Nanobody substitutions against the chaperone NapD

The target is NapD, a chaperone from Oceanospirillales; the sequence used may represent a single domain. The site combines helical surface with neighbouring loops and presents acidic, polar and nonpolar side chains.

Target sequence: MSKCTQQPIDICGLVILSKPDLMPQVKQQLTSIPGLVIHACDESGRMAVTIEDTSITNKNHLPTPVVDNIDNIWSIRGVVDVSLAYSHCE

Starting nanobody (VHH, 122 residues): EVQLQASGGGFVQPGGSLRLSCAASGADLDYGSFGWFRQAPGKEREFVSAILLGNRERHYYADSVKGRFTISRDNSKNTVYLQMNSLRAEDTATYYCAWGVILLRGGNYQYWGQGTQVTVSS

Backbone model:
């Protein structure tokens, strides 16, 4: 755990809880986050997503780090909680 | 439709202080991110500072300005401030504010204001 959290994260899986009535708007704003994919959602407002660091695949680009993009999720109106499901680093 | 107006630039001696303002108008701007960028003549635009709004407000700074610059906001006025202390000649640049739905250190923000000139010279 400590080594992965101290190094650049290649990919992480998150569960996002949104207010159910705001979930469509939250899903739309999630599309602006580089490397984020929504895998599932339910009617309670939970969404399973992954975020990966796209800078590894684009050597000429200096994108926002994965940890900053987790902050970006927290900033979206309607997001109630963000929980880490897993992380992987090389 | 979002409009940004940066102001507060000027001439200042080394070691002096200036406070920049970025006034925003348009849709609800209580979320997303305001960023400050600067560009000196002949150089690429570079990240200076950003505030990420919403449920968990966060503040970000380039290493070159940490401890000298402070970003803040007035919740009631859709205005973001950059307090610049201990100014140096290398801080001379046109300063731009920007807003977008997320924090983007690389400067791919959606909306940009006109710049305000900061000149640090004795």
């Amino acid at each position: 755990m400590s080594k992965c959290t101290q190094q650049p994260i290649d990919i992480c899986g998150l569960v996002i809880l949104s207010k159910p009535d705001l979930m469509p708007q939250v899903k739309q704003q999630l599309t602006s986050i580089p490397g984020l994919v929504i895998h599932a959602c339910d009617e309670s407002g939970r969404m399973a997503v992954t975020i990966e660091d796209t800078s590894i695949t684009n050597k000429n680009h200096l994108p926002t780090p994965v940890v900053d993009n987790i902050d970006n999720i927290w900033s979206i109106r309607g997001v109630v909680d963000v929980s880490l499901a897993y992380s992987h680093c090389e | 439709e979002v409009q940004l107006q940066a102001s507060g630039g000027g001439f200042v001696q080394p070691g002096g202080s200036l406070r920049l303002s970025c006034a925003a108008s348009g849709a609800d701007l209580d979320y997303g991110s305001f960023g400050w960028f600067r560009q000196a003549p002949g150089k690429e635009r570079e990240f200076v500072s950003a505030i990420l709004l919403g449920n968990r407000e966060r503040h970000y700074y380039a290493d070159s300005v940490k401890g000298r610059f402070t970003i803040s906001r007035d919740n009631s006025k859709n205005t973001v401030y950059l307090q610049m202390n201990s100014l140096r000649a290398e801080d001379t640049a046109t300063y731009y504010c920007a807003w977008g739905v997320i924090l983007l250190r690389g400067g791919n923000y959606q909306y940009w204001g006109q710049g305000t000139q900061v000149t640090v010279s004795s």

Numbering runs sequentially along each chain rather than by an antibody scheme. All structures and binding changes here are computed predictions, not measurements. Each mutant is made from, and compared with, the best design so far, called the current lead.

Mutant 1. I102S replaces a CDR3 isoleucine that lies against target Ser32, Ile33 and Asn72. Predicted affinity falls sharply, and the mutant has no reliable docking. Serine is probably too small and polar to cover this partly hydrophobic patch.

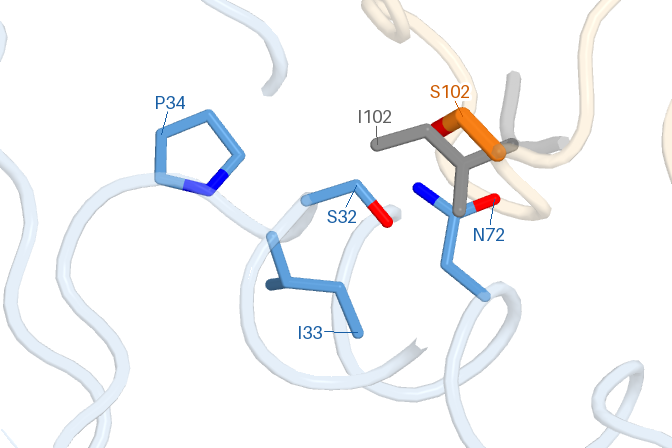
I102S on the lead's pose near target Ser32, Ile33 and Asn72, with the old side chain gray, the new one orange and target residues blue. Only one of the repeated predictions is pictured each time, with dashes for its possible hydrogen bonds; only those that persist from model to model count as bonds in the text.

Mutant 2. Y31F, L52I and L53I alter CDR1 and CDR2. Leu52 rests on target Asp71 and Ser75, while Tyr31 grazes target Gln29 and Arg77, and Leu53 grazes Ser75. The set is predicted to be very harmful, leaving the binding mode uncertain. Although all three are conservative, isoleucine branches closer to the backbone and may fit poorly at 52.

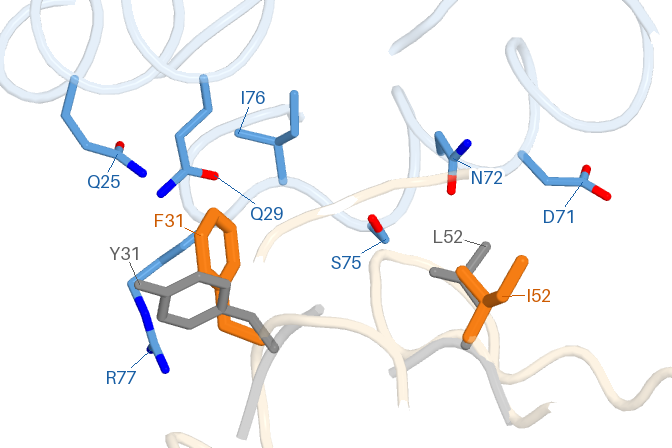
Y31F and L52I on the lead's pose near target Gln29, Asp71 and Ser75.

Mutant 3. D30N, L103R and R105N come together. Asp30 brushes target Arg77; Leu103 lies on target Asp68 and hydrogen-bonds through its backbone to Asn72; Arg105 forms a salt bridge with Asp68. This is a much poorer predicted binder, with no settled placement. Moving the arginine two positions apparently fails to replace the original contacts.

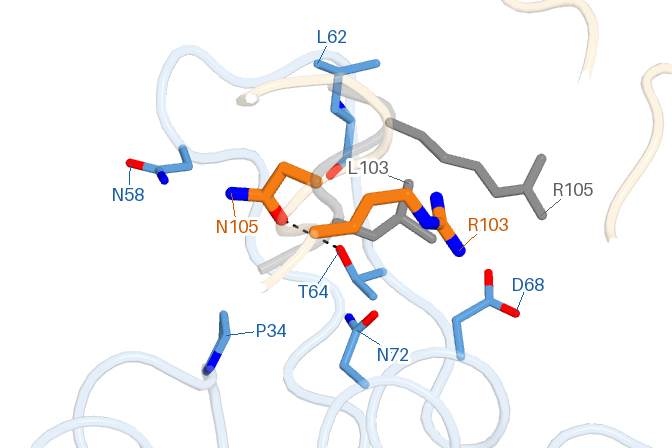
R105N and L103R near target Asp68 and Asn72.

Mutant 4. D28N, L52F and R56L affect Asp28, which has no steady partner, Leu52 on target Asp71 and Ser75, and Arg56 on target Trp74. The mutant is expected to be a far weaker binder and cannot be placed confidently. Either CDR2 substitution could disturb packing, but their effects are not separated.

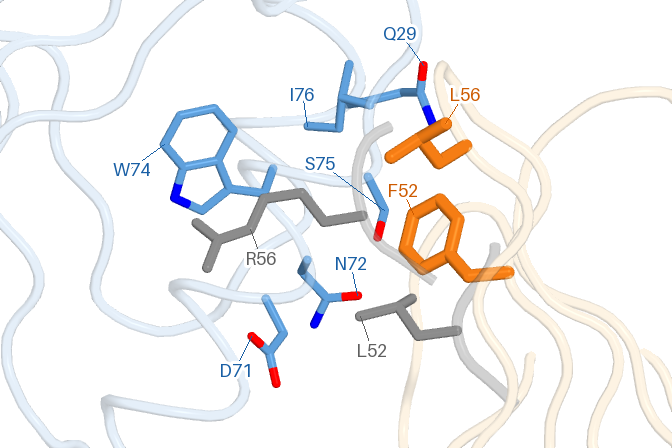
L52F and R56L near target Asp71, Trp74 and Ser75.

Mutant 5. N55S shortens a CDR2 residue that hydrogen-bonds to the backbone of target Trp74 and Val79. It is predicted to be deleterious, and the docking becomes uncertain. Serine may not reach the same backbone groups.

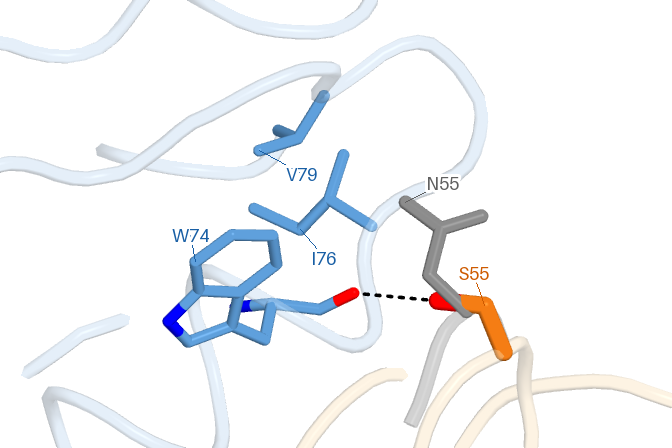
N55S near target Trp74 and Val79.

Mutant 6. L103Q puts an amide in place of the leucine lying on target Asp68. Predicted affinity drops steeply, with no dependable complex. Glutamine could still make the backbone bond to target Asn72, so the loss suggests a need for nonpolar packing here.

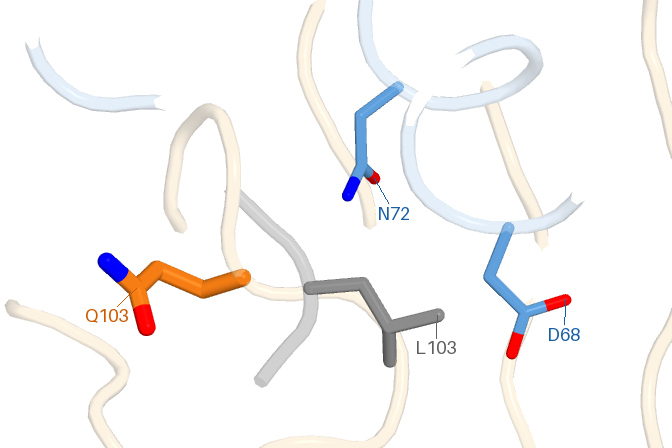
L103Q near target Asp68 and Asn72.

Mutant 7. L53F, L103G and N108M change that same leucine and two residues that only skim the target, Leu53 at Ser75 and Asn108 at His61. The combination is predicted to be strongly deleterious and yields no clear binding mode. Removing the side chain at 103 is a plausible cause, given mutant 6.

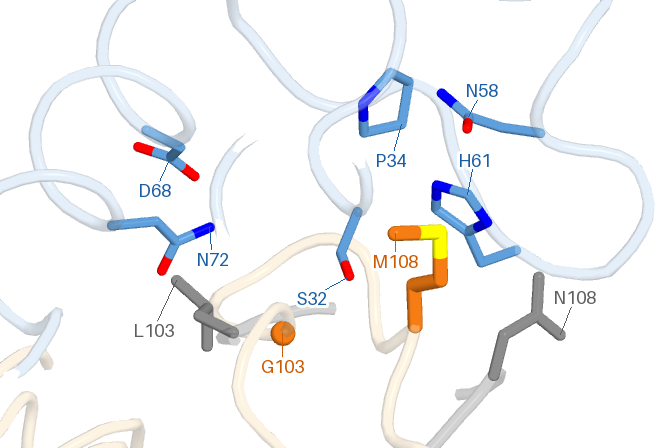
N108M and L103G near target His61, Asp68 and Asn72.

Mutant 8. I102F enlarges the residue sitting on target Ser32, Ile33 and Asn72. It is predicted to be helpful and becomes the current lead. Phe102 keeps Ile33 and Asn72 and exchanges Ser32 for target Gln29 and Ile76, while binder Arg56 leaves target Trp74. The ring probably bridges the two target isoleucines, burying more hydrophobic surface.

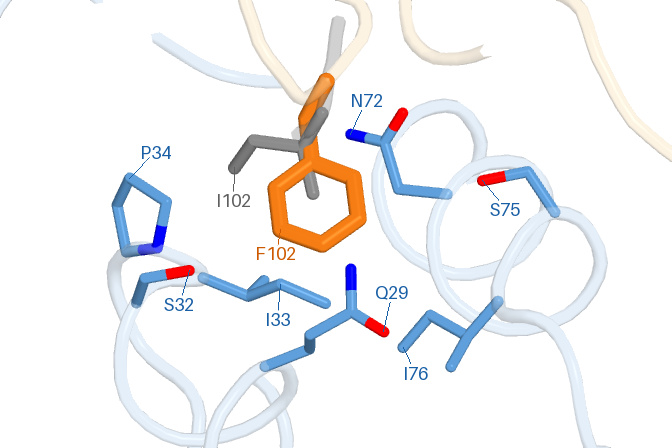
I102F near target Gln29, Ile33, Asn72 and Ile76.

Mutant 9. L52N, R105Y and G106L replace Leu52 on target Asp71 and Ser75, Arg105 paired with target Asp68, and Gly106 at the edge of target Leu62 and Pro63. Predicted affinity falls greatly, and no trustworthy arrangement emerges. Giving up both nonpolar packing and a salt bridge may explain this.

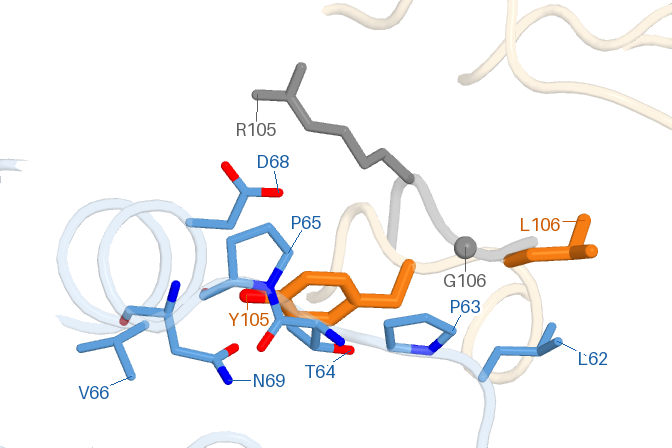
R105Y and G106L on the lead's pose near target Leu62, Pro63 and Asp68.

Mutant 10. R105Y alone changes the arginine that pairs with target Asp68. The result is a much poorer predicted binder. Tyr105 hydrogen-bonds to Asp68 and lies along target Leu62, Thr64 and Pro65, but the nanobody shifts and its Leu103 leaves Asp68. Binder Asp28 and Tyr31 gain target Arg77, and Arg56 regains Trp74. These extra contacts apparently cannot make up for the charge pair.

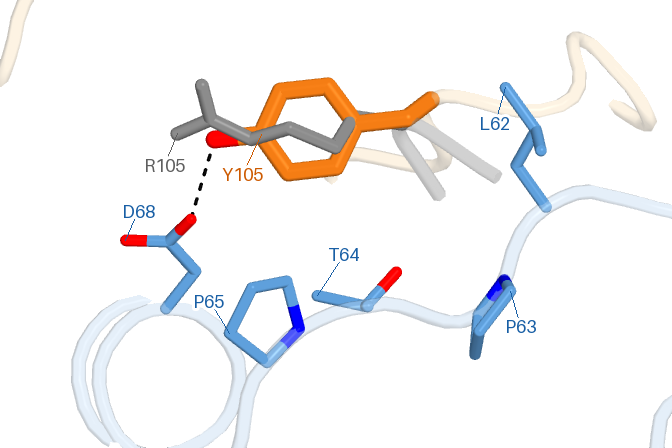
R105Y near target Leu62, Thr64, Pro65 and Asp68.

Mutant 11. G32R, R58K and L104F change Gly32, which has no steady contact, Arg58, salt-bridged to target Asp71, and Leu104, which grazes target Thr64. The mutant is expected to be a stronger binder, and all three carry forward. Arg32 hydrogen-bonds to target Gln29 and Ser75, Lys58 keeps the salt bridge, and Phe104 rests on target Pro34. The new polar bonds or the ring against proline could each contribute.

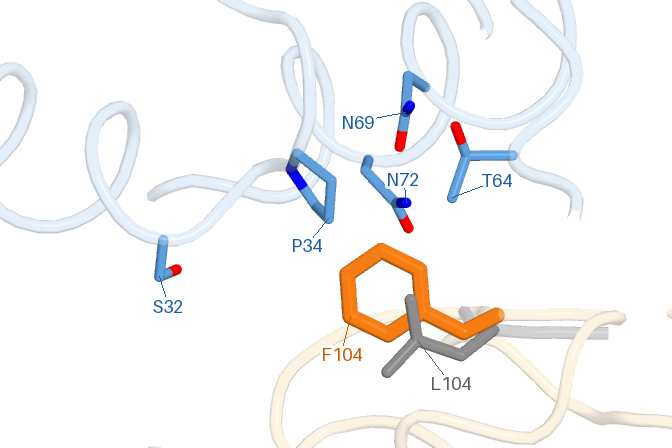
L104F near target Pro34 and Thr64.

Mutant 12. R32G and K58R undo two of those substitutions, at residues contacting target Gln29 and Ser75, and Asp71, respectively; L103F changes the leucine on target Asp68. Predicted affinity rises, making this the current lead. Gly32 loses the arginine's contacts, Arg58 holds the salt bridge, and binder Arg56 returns to target Trp74. Phe103 preserves the Asp68 packing and the backbone bond to target Asn72. Arg32 thus looks dispensable; the larger ring may pack better, though it is not tested alone.

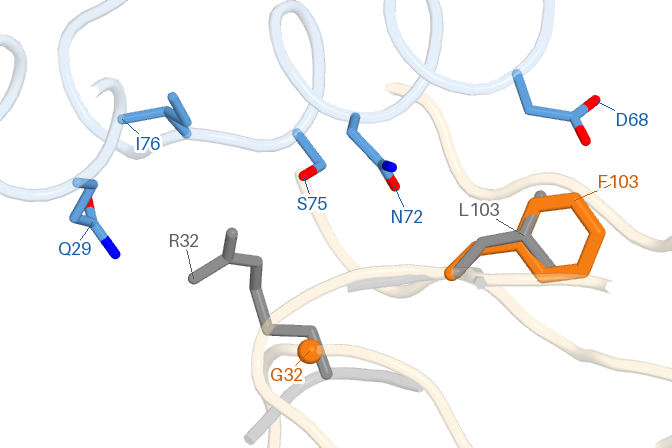
L103F and R32G near target Gln29, Asp68, Asn72 and Ser75.

Mutant 13. L52I, R58L and F102G alter Leu52, now on target Asp71, Asn72 and Ser75; Arg58, paired with Asp71; and Phe102, on target Gln29, Ile33, Asn72 and Ile76. Together they are predicted to be severely harmful, and the docking is unresolved. Losing a ring and a salt bridge at once probably removes too much support.

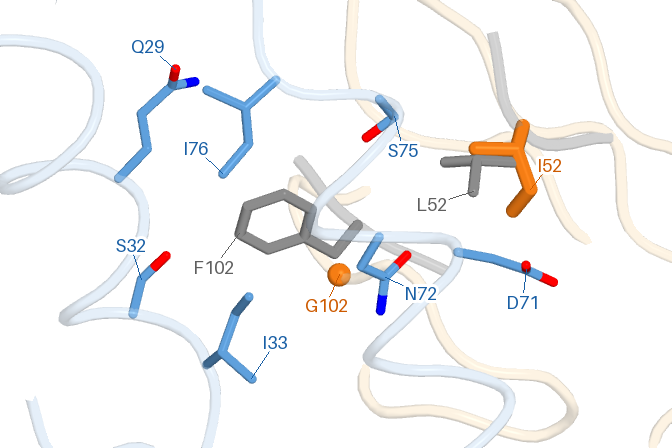
F102G and L52I on the lead's pose near target Ile33, Asp71 and Ile76.

Mutant 14. L52R, R56K and F102I change Leu52 beside target Asp71, Arg56 on target Trp74, and Phe102 between the target isoleucines. The mutant is expected to be a much weaker binder, without a credible pose. Ile102 supported docking in the starting design, so suspicion falls on CDR2, particularly the long, charged Arg52.

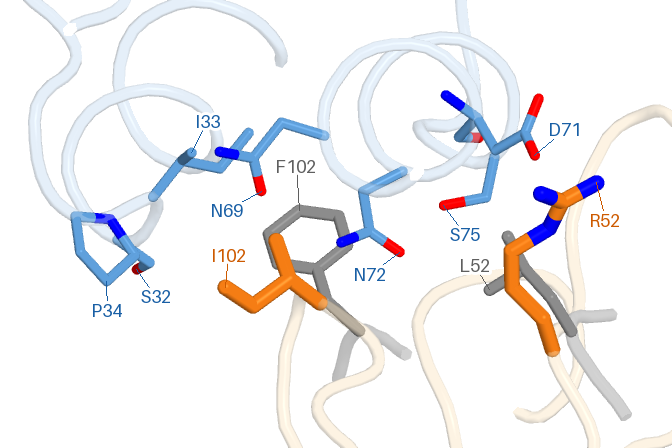
F102I and L52R near target Ile33, Asp71 and Ser75.

Mutant 15. L52F, R58L and F102M revisit the two binder residues at target Asp71 and the ring on target Ile33 and Ile76. Predicted affinity falls a long way. Met102 keeps the ring's partners, but Phe52 moves to target Ser75 and Ile76, and Leu58 merely brushes Ser75. The nanobody shifts, gaining CDR2 backbone bonds while its Arg56, Tyr60 and Phe103 lose target Trp74, Asp71 and Asp68, respectively. Releasing Asp71 is a likely cause.

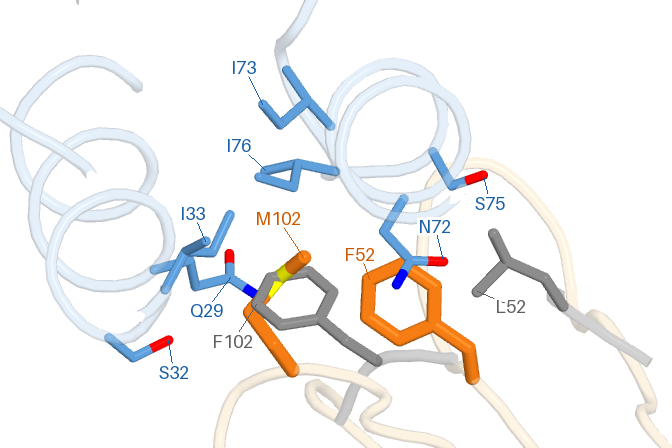
F102M and L52F near target Ile33, Ser75 and Ile76.

Mutant 16. L53S, F102Y and F104L affect Leu53, just reaching target Ser75; Phe102, on target Gln29, Ile33, Asn72 and Ile76; and Phe104, on target Pro34 and Thr64. This is a poorer predicted binder. Tyr102 hydrogen-bonds to the Gln29 backbone but loses Ile76, Leu104 has no steady partner, and Ser53 stays marginal. Reduced hydrophobic packing at either CDR3 position could be responsible.

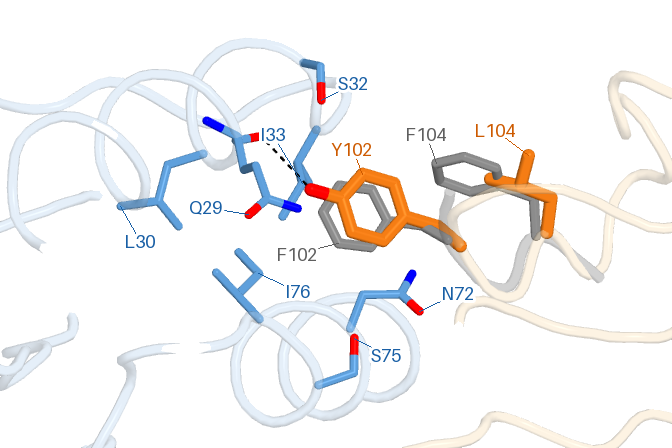
F102Y and F104L near target Gln29, Ile33 and Ile76.

Mutant 17. L53T changes only the leucine that skims target Ser75. It is predicted to be neutral, and the current lead keeps Leu53. Threonine makes the same faint contact, suggesting that this side chain contributes little.

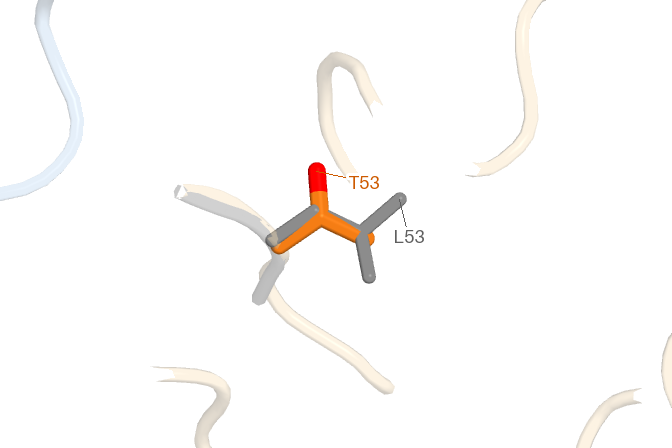
L53T, with no target residue close enough to draw.

Mutant 18. L52V trims the leucine resting on target Asp71, Asn72 and Ser75. It is predicted to be highly deleterious. Val52 retains only a glancing contact with Ser75, so it is probably too short to fill the space.

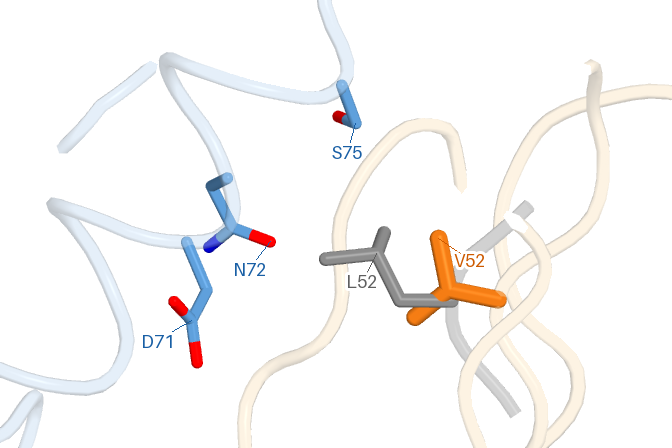
L52V near target Asp71, Asn72 and Ser75.

Mutant 19. L53T, F104L and G106R change Leu53 near target Ser75, Phe104 on target Pro34 and Thr64, and Gly106 near target Leu62. Predicted affinity drops markedly. Arg106 hydrogen-bonds to the backbone of target Pro63 and lies on Pro63 and Pro65, and binder Asn55 bonds to target Val79. However, Leu104 loses Pro34 and binder Phe102 loses target Gln29. Since L53T alone is predicted to be harmless, the CDR3 pair probably bears the cost.

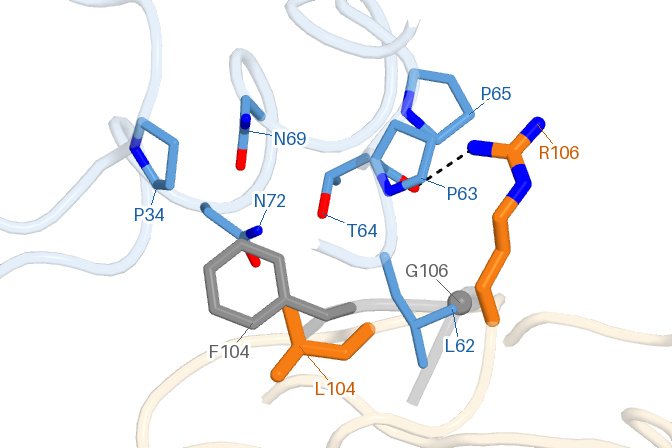
G106R and F104L near target Pro34, Pro63 and Pro65.

The best design overall is mutant 12, which differs from the start by I102F, L103F and L104F. It has a confidently modelled interface and is a far better predicted binder than the starting nanobody.

Final sequence: EVQLQASGGGFVQPGGSLRLSCAASGADLDYGSFGWFRQAPGKEREFVSAILLGNRERHYYADSVKGRFTISRDNSKNTVYLQMNSLRAEDTATYYCAWGVFFFRGGNYQYWGQGTQVTVSS

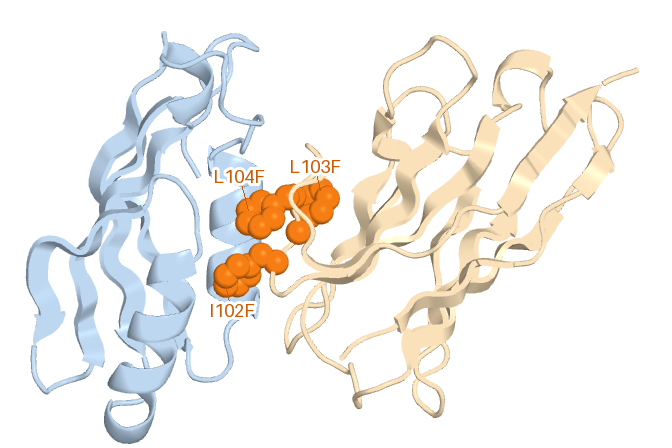
The final complex, with the target pale blue, the nanobody pale orange and side chains that differ from the start as orange spheres.

The predictions favor three consecutive phenylalanines in CDR3: Phe102 spanning target Ile33 and Ile76, Phe103 on target Asp68 with its backbone bonded to Asn72, and Phe104 on target Pro34 and Thr64. Only the ring at 102 shows a predicted gain in isolation. They also favor positive partners for the target's two aspartates: Arg105 for Asp68, and arginine or lysine at 58 for Asp71, supported by a hydrogen bond from framework Tyr60.

In CDR2, the predictions favor leucine at 52, where every mutant carrying a replacement fares much worse, although only valine is tested alone. Asn55 is preferred to serine, though its contacts vary between designs; Arg56 covers target Trp74, and position 53 tolerates threonine. The changes to avoid are small or polar residues at 102 and 103, a shorter side chain at 52, and trading either salt bridge for uncharged contacts.